The binder covered a mostly helical face of the phage gp6-like head-tail connector protein from Vibrio, where a stretch of nonpolar side chains is bordered by charged and polar ones.

Target sequence: MLDLVKVKNQCSIDDDITEHDQQLTLYLSAAKRAVENYLNRPVYWTQEEVPQDPELVPENAFVAREDTELAVLLLIGHWFAHREAVTENSVKTLPLGVSFLLDFDRDINL

Starting binder sequence: QSPIDKEVFAALLILAMIAYDRKGKASEEMRELLQEIISLIEDNGGEITDEVMEELMKKLRTFIKEEKKKRKQ

Folding the sequences together gives this model.
Amino acid sequence: MLDLVKVKNQCSIDDDITEHDQQLTLYLSAAKRAVENYLNRPVYWTQEEVPQDPELVPENAFVAREDTELAVLLLIGHWFAHREAVTENSVKTLPLGVSFLLDFDRDINL
Amino acid sequence: QSPIDKEVFAALLILAMIAYDRKGKASEEMRELLQEIISLIEDNGGEITDEVMEELMKKLRTFIKEEKKKRKQ
Repeated sequence: MLDLVKVKNQCSIDDDITEHDQQLTLYLSAAKRAVENYLNRPVYWTQEEVPQDPELVPENAFVAREDTELAVLLLIGHWFAHREAVTENSVKTLPLGVSFLLDFDRDINL
Repeated sequence: QSPIDKEVFAALLILAMIAYDRKGKASEEMRELLQEIISLIEDNGGEITDEVMEELMKKLRTFIKEEKKKRKQ
């Protein structure tokens, strides 16, 4: 489960150091949104977030797994190391993954 | 052309394989590759060192080579 403890561990920040908590919280929110936009589907980040009424759950919804959480942590670690501002434009630059996937398919078909 | 940061590349690779799996397009070999990559990164404390990156790329190149052989048959 993604929490500030895991984020701090990814960034090599001791739990008792709170100087960056607000920035890391913003990065966590931004990374989650970036992943949601990349996967282009609703994402539940914990099982508790999933509505109990199955009719309220979108058909294409995705529940985050360890691989999804690792991707978020890698993004946050990158942004913290470079202390870059995260914006909706930063989310739109994630098409590199789509470009990689298209090159992957092209290489296989050739 | 700027090189992609190692952490961003790894994150994008993971997300691409997740997206393939969710669309029913992932082979068993691709799922195995994803697990190997996750284990590699986690065994190194979530850090993408030059050594981790080299091993990641080796696994990826091997996977692509094997997939190309299957498609030529």

The binder, a 73-residue minibinder with three helices, laid its first helix across target Val35, Tyr38, Leu39, Ala71, Leu74 and Leu75. Target His78 lay near the start of that helix, and target Arg41 and Arg65 near its end. All structures and binding outcomes here were computed, and none was measured in an experiment. Each variant made replacements in the parent sequence, the best binder up to that point, and was compared with it.

## Variant 1

With Ala16→Gln and Ile38→Val, predicted affinity rose. In the first helix, Ala16 had only grazed target Tyr38 and Leu101, whereas the longer glutamine reached target Leu102. In the second helix, Val38 kept the isoleucine's contacts with target Asp67 and Leu70 and added Glu66. Binder Phe9 and Leu13 lost contact with target Phe100. Neither replacement could be credited alone, and both entered the parent sequence.

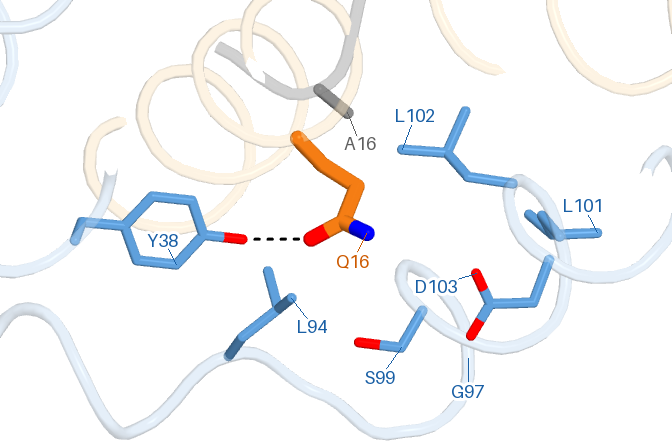
Ala16→Gln near target Tyr38, Leu101 and Leu102, with the old side chain gray, the new one orange and target residues blue. In every panel, a dashed line is a polar contact in that particular model; some don't hold up in repeat predictions, and the text doesn't count them.

## Variant 2

Ile4→Ser, Phe9→Tyr, Ala11→Arg and Arg71→Ile together had a strongly negative predicted effect. The binder could no longer be placed reliably. Of the four original residues, only Ala11 had been firmly in the interface, against target Ala71, Leu74 and Leu75. A long, charged arginine probably could not fit that nonpolar spot, though it was not tested alone.

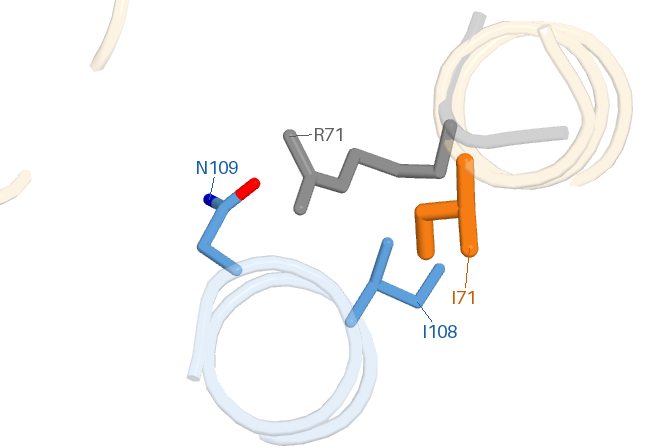
Arg71→Ile, overlaid on the parent's pose, beside target Ile108 and Asn109.

## Variant 3

Phe9→Leu, Ile18→Val, Arg22→His and Leu34→Glu made predicted affinity fall sharply. Ile18 had touched target Leu39, Phe62, Asp67 and Thr68, but the shorter valine kept only Phe62 and Asp67. Glu34 put a negative charge beside target Asp67, where leucine had been neutral. These changes may have outweighed a new hydrogen bond from His22 to target Arg41. Position 9 had no stable contact either way.

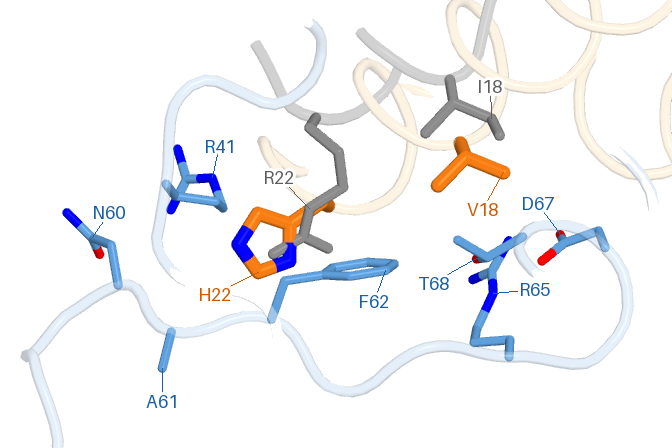
Ile18→Val and Arg22→His among target Arg41, Phe62, Asp67 and Thr68.

## Variant 4

The single replacement Leu15→Arg brought a large fall in predicted affinity. Leu15, midway along the first helix, had nestled against target Val35, Tyr38 and Ala71. With arginine, no dependable binding arrangement emerged, plausibly because burying a charge among these side chains is costly.

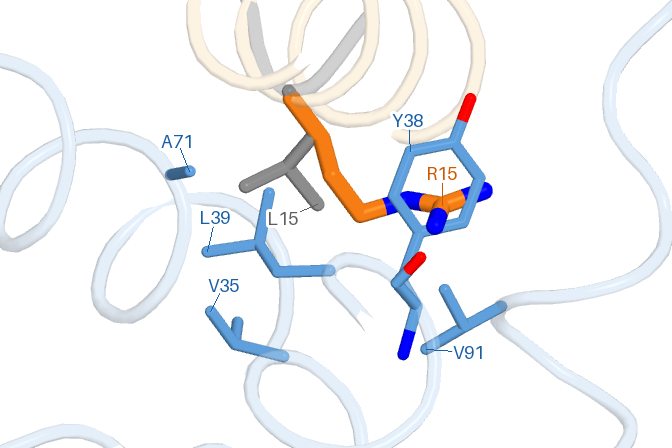
Leu15→Arg, overlaid on the parent's pose, near target Val35, Tyr38 and Ala71.

## Variant 5

For Ile4→Asn with Leu15→Tyr, the predicted effect was strongly negative, and the binder's placement became uncertain. Ile4 had held no lasting contact, so suspicion fell on position 15. Tyrosine would have brought both a bulky ring and a polar hydroxyl into the leucine's nonpolar site.

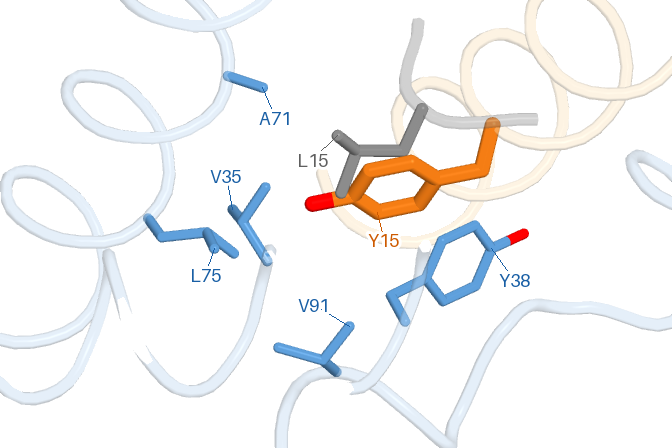
Leu15→Tyr, overlaid on the parent's pose, near target Val35, Tyr38, Ala71 and Leu75.

## Variant 6

Leu12→Gln and Leu15→Pro lowered predicted affinity greatly, leaving no trustworthy model of the complex. Leu12 had rested on target Tyr38 and Leu94, so two nonpolar contact residues changed at once. Proline also lacks the backbone NH needed for helical hydrogen bonding and may have distorted the first helix.

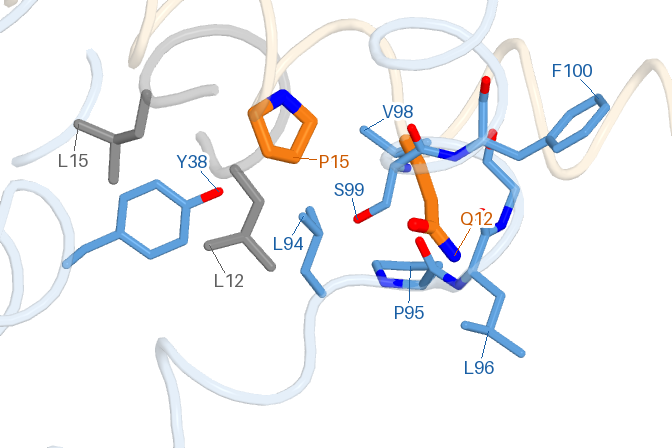
Leu12→Gln and Leu15→Pro, overlaid on the parent's pose, near target Tyr38, Leu94 and Val98.

## Variant 7

Predicted affinity fell steeply with Leu13→Asn and Gly46→Met, and no convincing pose remained. Leu13 had only brushed target Leu102, while Gly46, in a loop, had made a backbone hydrogen bond to target Gln10. Asparagine is a poor helix former, and methionine cannot adopt all of glycine's backbone angles, so either might have disturbed the binder's shape.

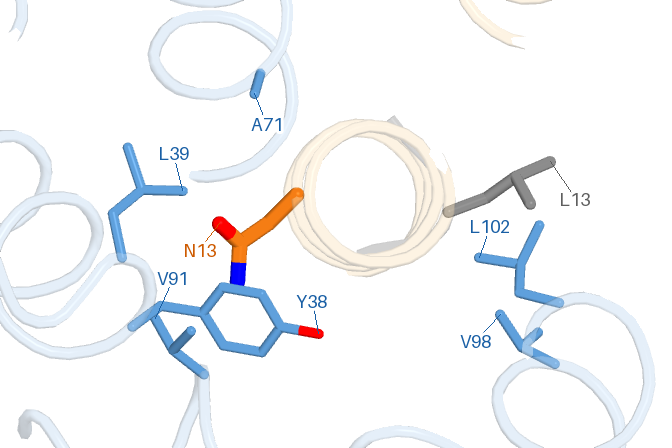
Leu13→Asn, overlaid on the parent's pose, near target Tyr38, Val98 and Leu102.

## Variant 8

The single replacement Arg22→Leu brought a large rise in predicted affinity. At the end of the first helix, Arg22 had touched target Phe62 but held its positive charge close to target Arg41. Leucine kept the Phe62 contact and lay against Arg41, probably exchanging repulsion for favorable packing. Binder Lys68 also gained a salt bridge to target Asp107. Leu22 joined the parent sequence.

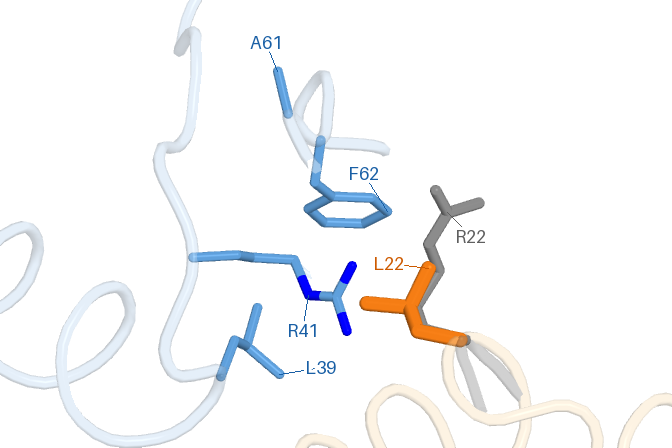
Arg22→Leu beside target Leu39, Arg41 and Phe62.

## Variant 9

The predicted effect of Leu15→Phe, Gln16→Val, Glu42→His and Lys72→Trp was negative. Phe15 kept the leucine's partners and added target Leu75, while Val16 kept target Leu101 and added Phe104. His42 replaced a like-charge pairing with target Glu66 by a hydrogen bond, and position 72 stayed out of steady contact. The Lys68 salt bridge disappeared, but these mostly favorable-looking contacts did not explain the fall.

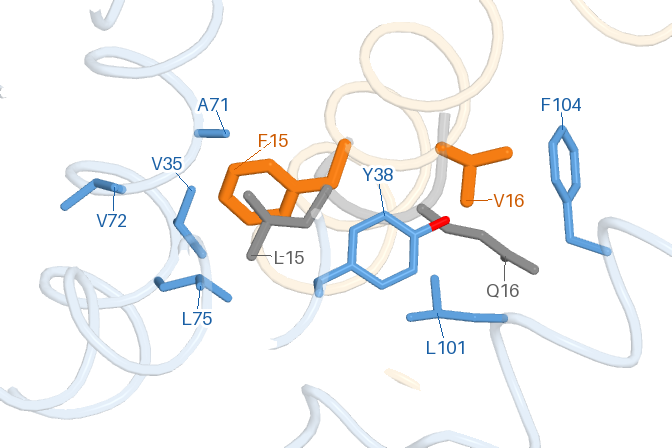
Leu15→Phe and Gln16→Val near target Val35, Tyr38, Leu75, Leu101 and Phe104.

## Variant 10

Ile4→Ser, Asp5→Glu, Leu12→Met and Lys68→Arg left predicted affinity about level. Ser4 formed hydrogen bonds with target His78 and His82, while Glu5 lost those that Asp5 had made to the same histidines. Met12 extended the leucine's contact with target Leu94 to Tyr38 and Val98. Arg68 traded the salt bridge with target Asp107 for a hydrogen bond to its backbone. Gains and losses may have cancelled, and the parent sequence was kept.

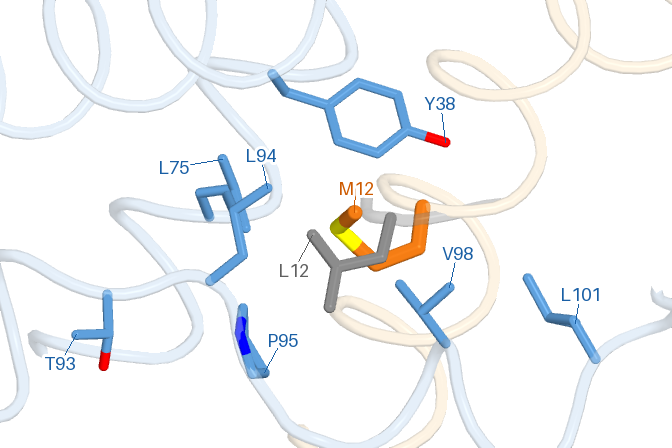
Leu12→Met near target Tyr38, Leu94 and Val98.

## Variant 11

The predicted effect of Val8→Glu was neutral. Glutamate leaned on target His78 as valine had, suggesting that this site early in the first helix was open enough to accept a charge. The Lys68 salt bridge was lost without evident cost.

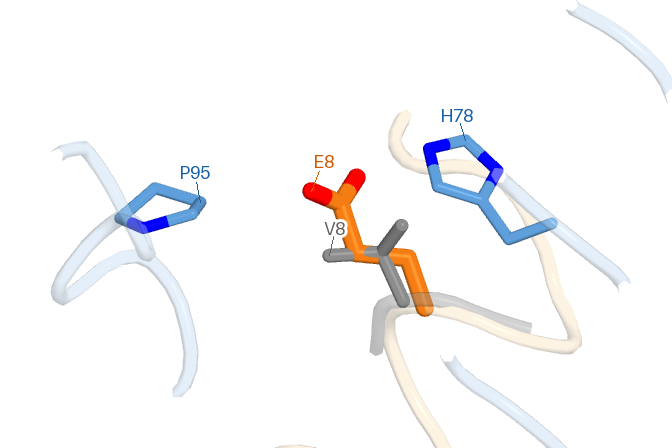
Val8→Glu beside target His78 and Pro95.

## Variant 12

On its own, Leu12→Met scarcely moved predicted affinity. The flexible methionine again touched target Tyr38 and Val98 as well as Leu94, but wider contact did not amount to a better design.

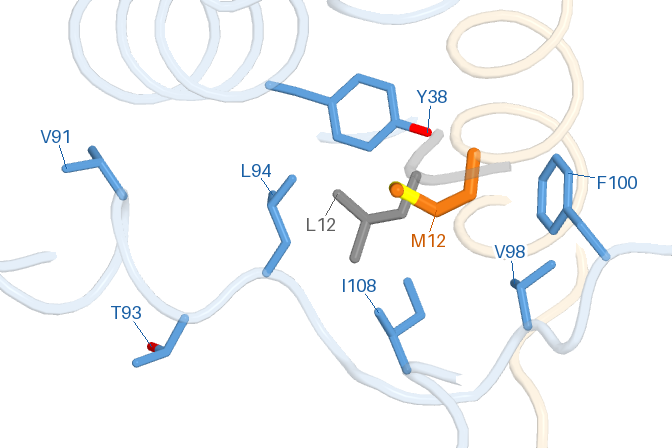
Leu12→Met among target Tyr38, Leu94 and Val98.

## Variant 13

With Leu12→Tyr, predicted affinity held steady. The ring retained target Leu94 and added Tyr38. Position 12 apparently had room for large side chains of several shapes.

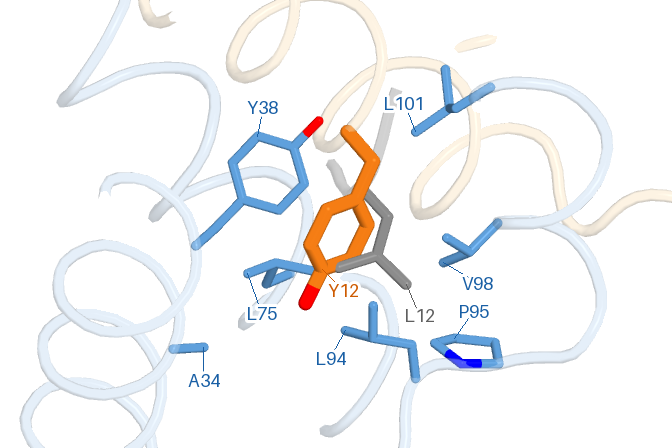
Leu12→Tyr near target Tyr38 and Leu94.

## Variant 14

Pairing Glu7→Leu with Leu12→Met had no appreciable predicted effect. Glu7 had touched target Leu74, whereas Leu7 lay on Gly77 and His78. Met12 met target Tyr38 and Val98 in place of Leu94. Binder Asp5 lost its hydrogen bond to target His78, perhaps offsetting the new packing.

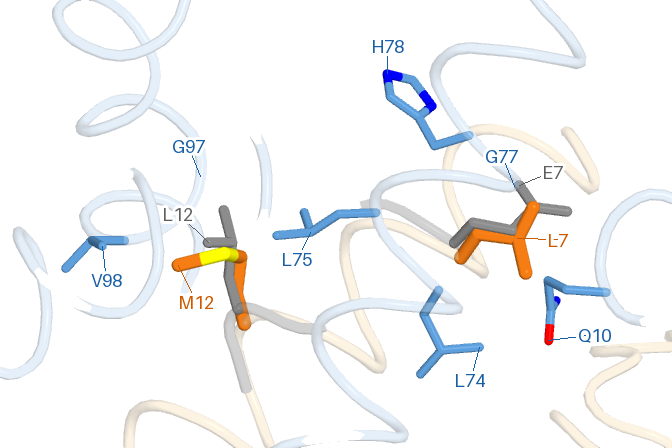
Leu12→Met and Glu7→Leu near target Leu74, Gly77, His78 and Val98.

## Variant 15

Ile4→Ser, Glu7→Leu, Leu12→Met and Ile64→Lys had a positive predicted effect. Ile4 had merely skimmed target Leu96, but the small, polar serine hydrogen-bonded to target His78 and His82, while binder Asp5 let go of His78. Leu7 again covered target Gly77 and His78, and Met12 touched target Tyr38 and Pro95. In the third helix, Lys64 lay against target Phe104, where isoleucine had had no stable partner.

The comparison with variant 14 pointed to Ser4, Lys64 or their combination with the others, without separating these possibilities. All four replacements entered the parent sequence.

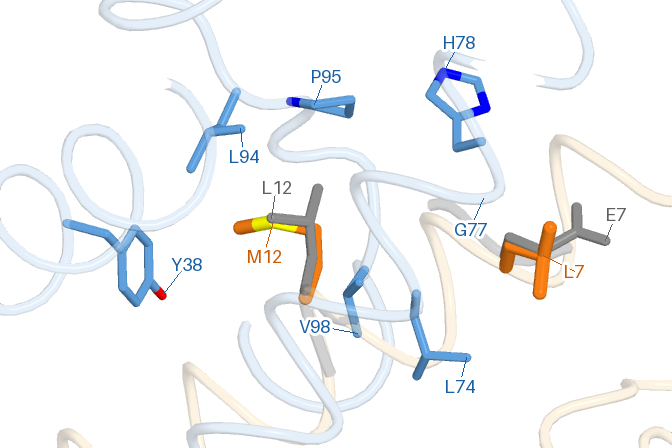
Leu12→Met and Glu7→Leu near target Tyr38, Gly77, His78 and Pro95.

## Variant 16

In the new parent sequence, Val8→Glu left predicted affinity essentially unchanged. Valine had touched target His78 and Pro95, and glutamate kept only His78, so the proline contact seemed dispensable. Valine was retained.

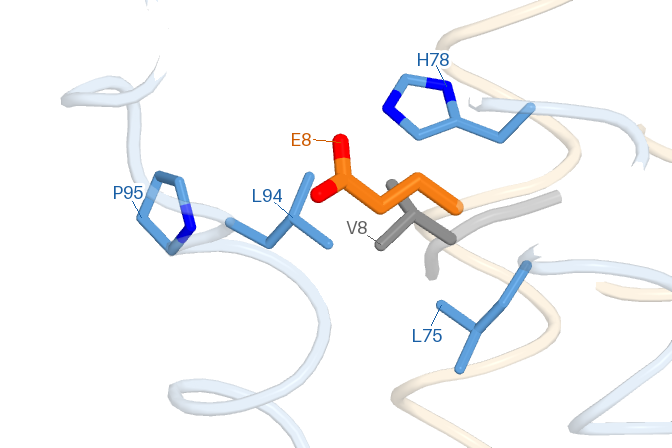
Val8→Glu near target His78 and Pro95.

## Variant 17

Predicted affinity neither rose nor fell noticeably with Asp21→Glu. Both acids formed a salt bridge from the end of the first helix to target Arg65, whose flexible side chain presumably accommodated the extra length. Aspartate was retained.

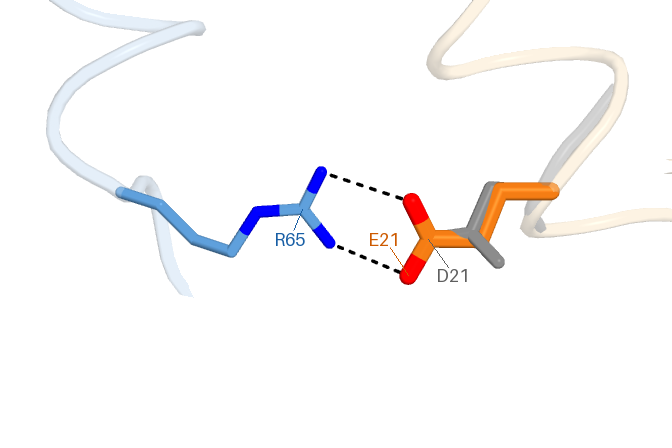
Asp21→Glu beside target Arg65.

## What the predictions favor

The best design overall was variant 15, which carried Ile4→Ser, Glu7→Leu, Leu12→Met, Ala16→Gln, Arg22→Leu, Ile38→Val and Ile64→Lys. Its modelled interface was confident, and its predicted affinity was far above that of the starting binder.

Final binder sequence: QSPSDKLVFAAMLILQMIAYDLKGKASEEMRELLQEIVSLIEDNGGEITDEVMEELMKKLRTFKKEEKKKRKQ

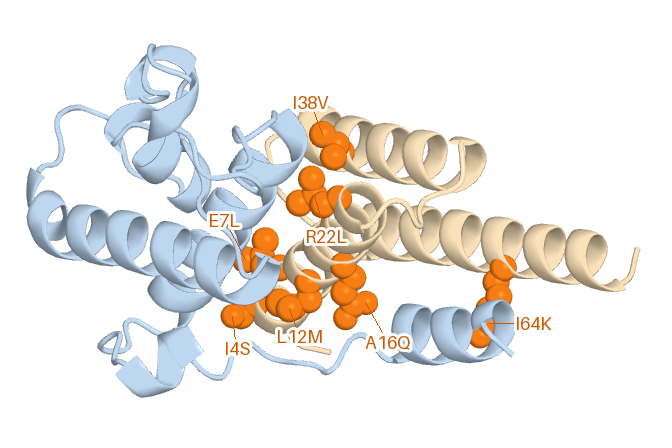
The final complex, with the target pale blue, the binder pale orange and the side chains that differ from the start shown as orange spheres.

The predictions favored a nonpolar core on the binder's first helix: small Ala11 against target Ala71, Leu74 and Leu75, Leu15 against target Val35, Tyr38 and Ala71, and Ile18 against target Leu39 and Phe62. Every variant that altered one of these fared worse, although only Leu15→Arg was tested alone. The clearest gain came from an uncharged, nonpolar leucine at position 22, beside target Arg41 and Phe62.

Around that core, the best design offered an acid at position 21 to target Arg65, Ser4 to target His78 and His82, Gln16 to target Leu101, Val38 to target Leu70, and Lys64 to target Phe104. Position 8 accepted valine or glutamate, and position 12 accepted leucine, methionine or tyrosine.

The predictions argued against a charge at position 15 and a positive residue beside target Arg41. Less directly, they discouraged bulk at positions 11 and 15, proline within the first helix, an acid facing target Asp67, and replacing Leu13 and the loop's Gly46 together.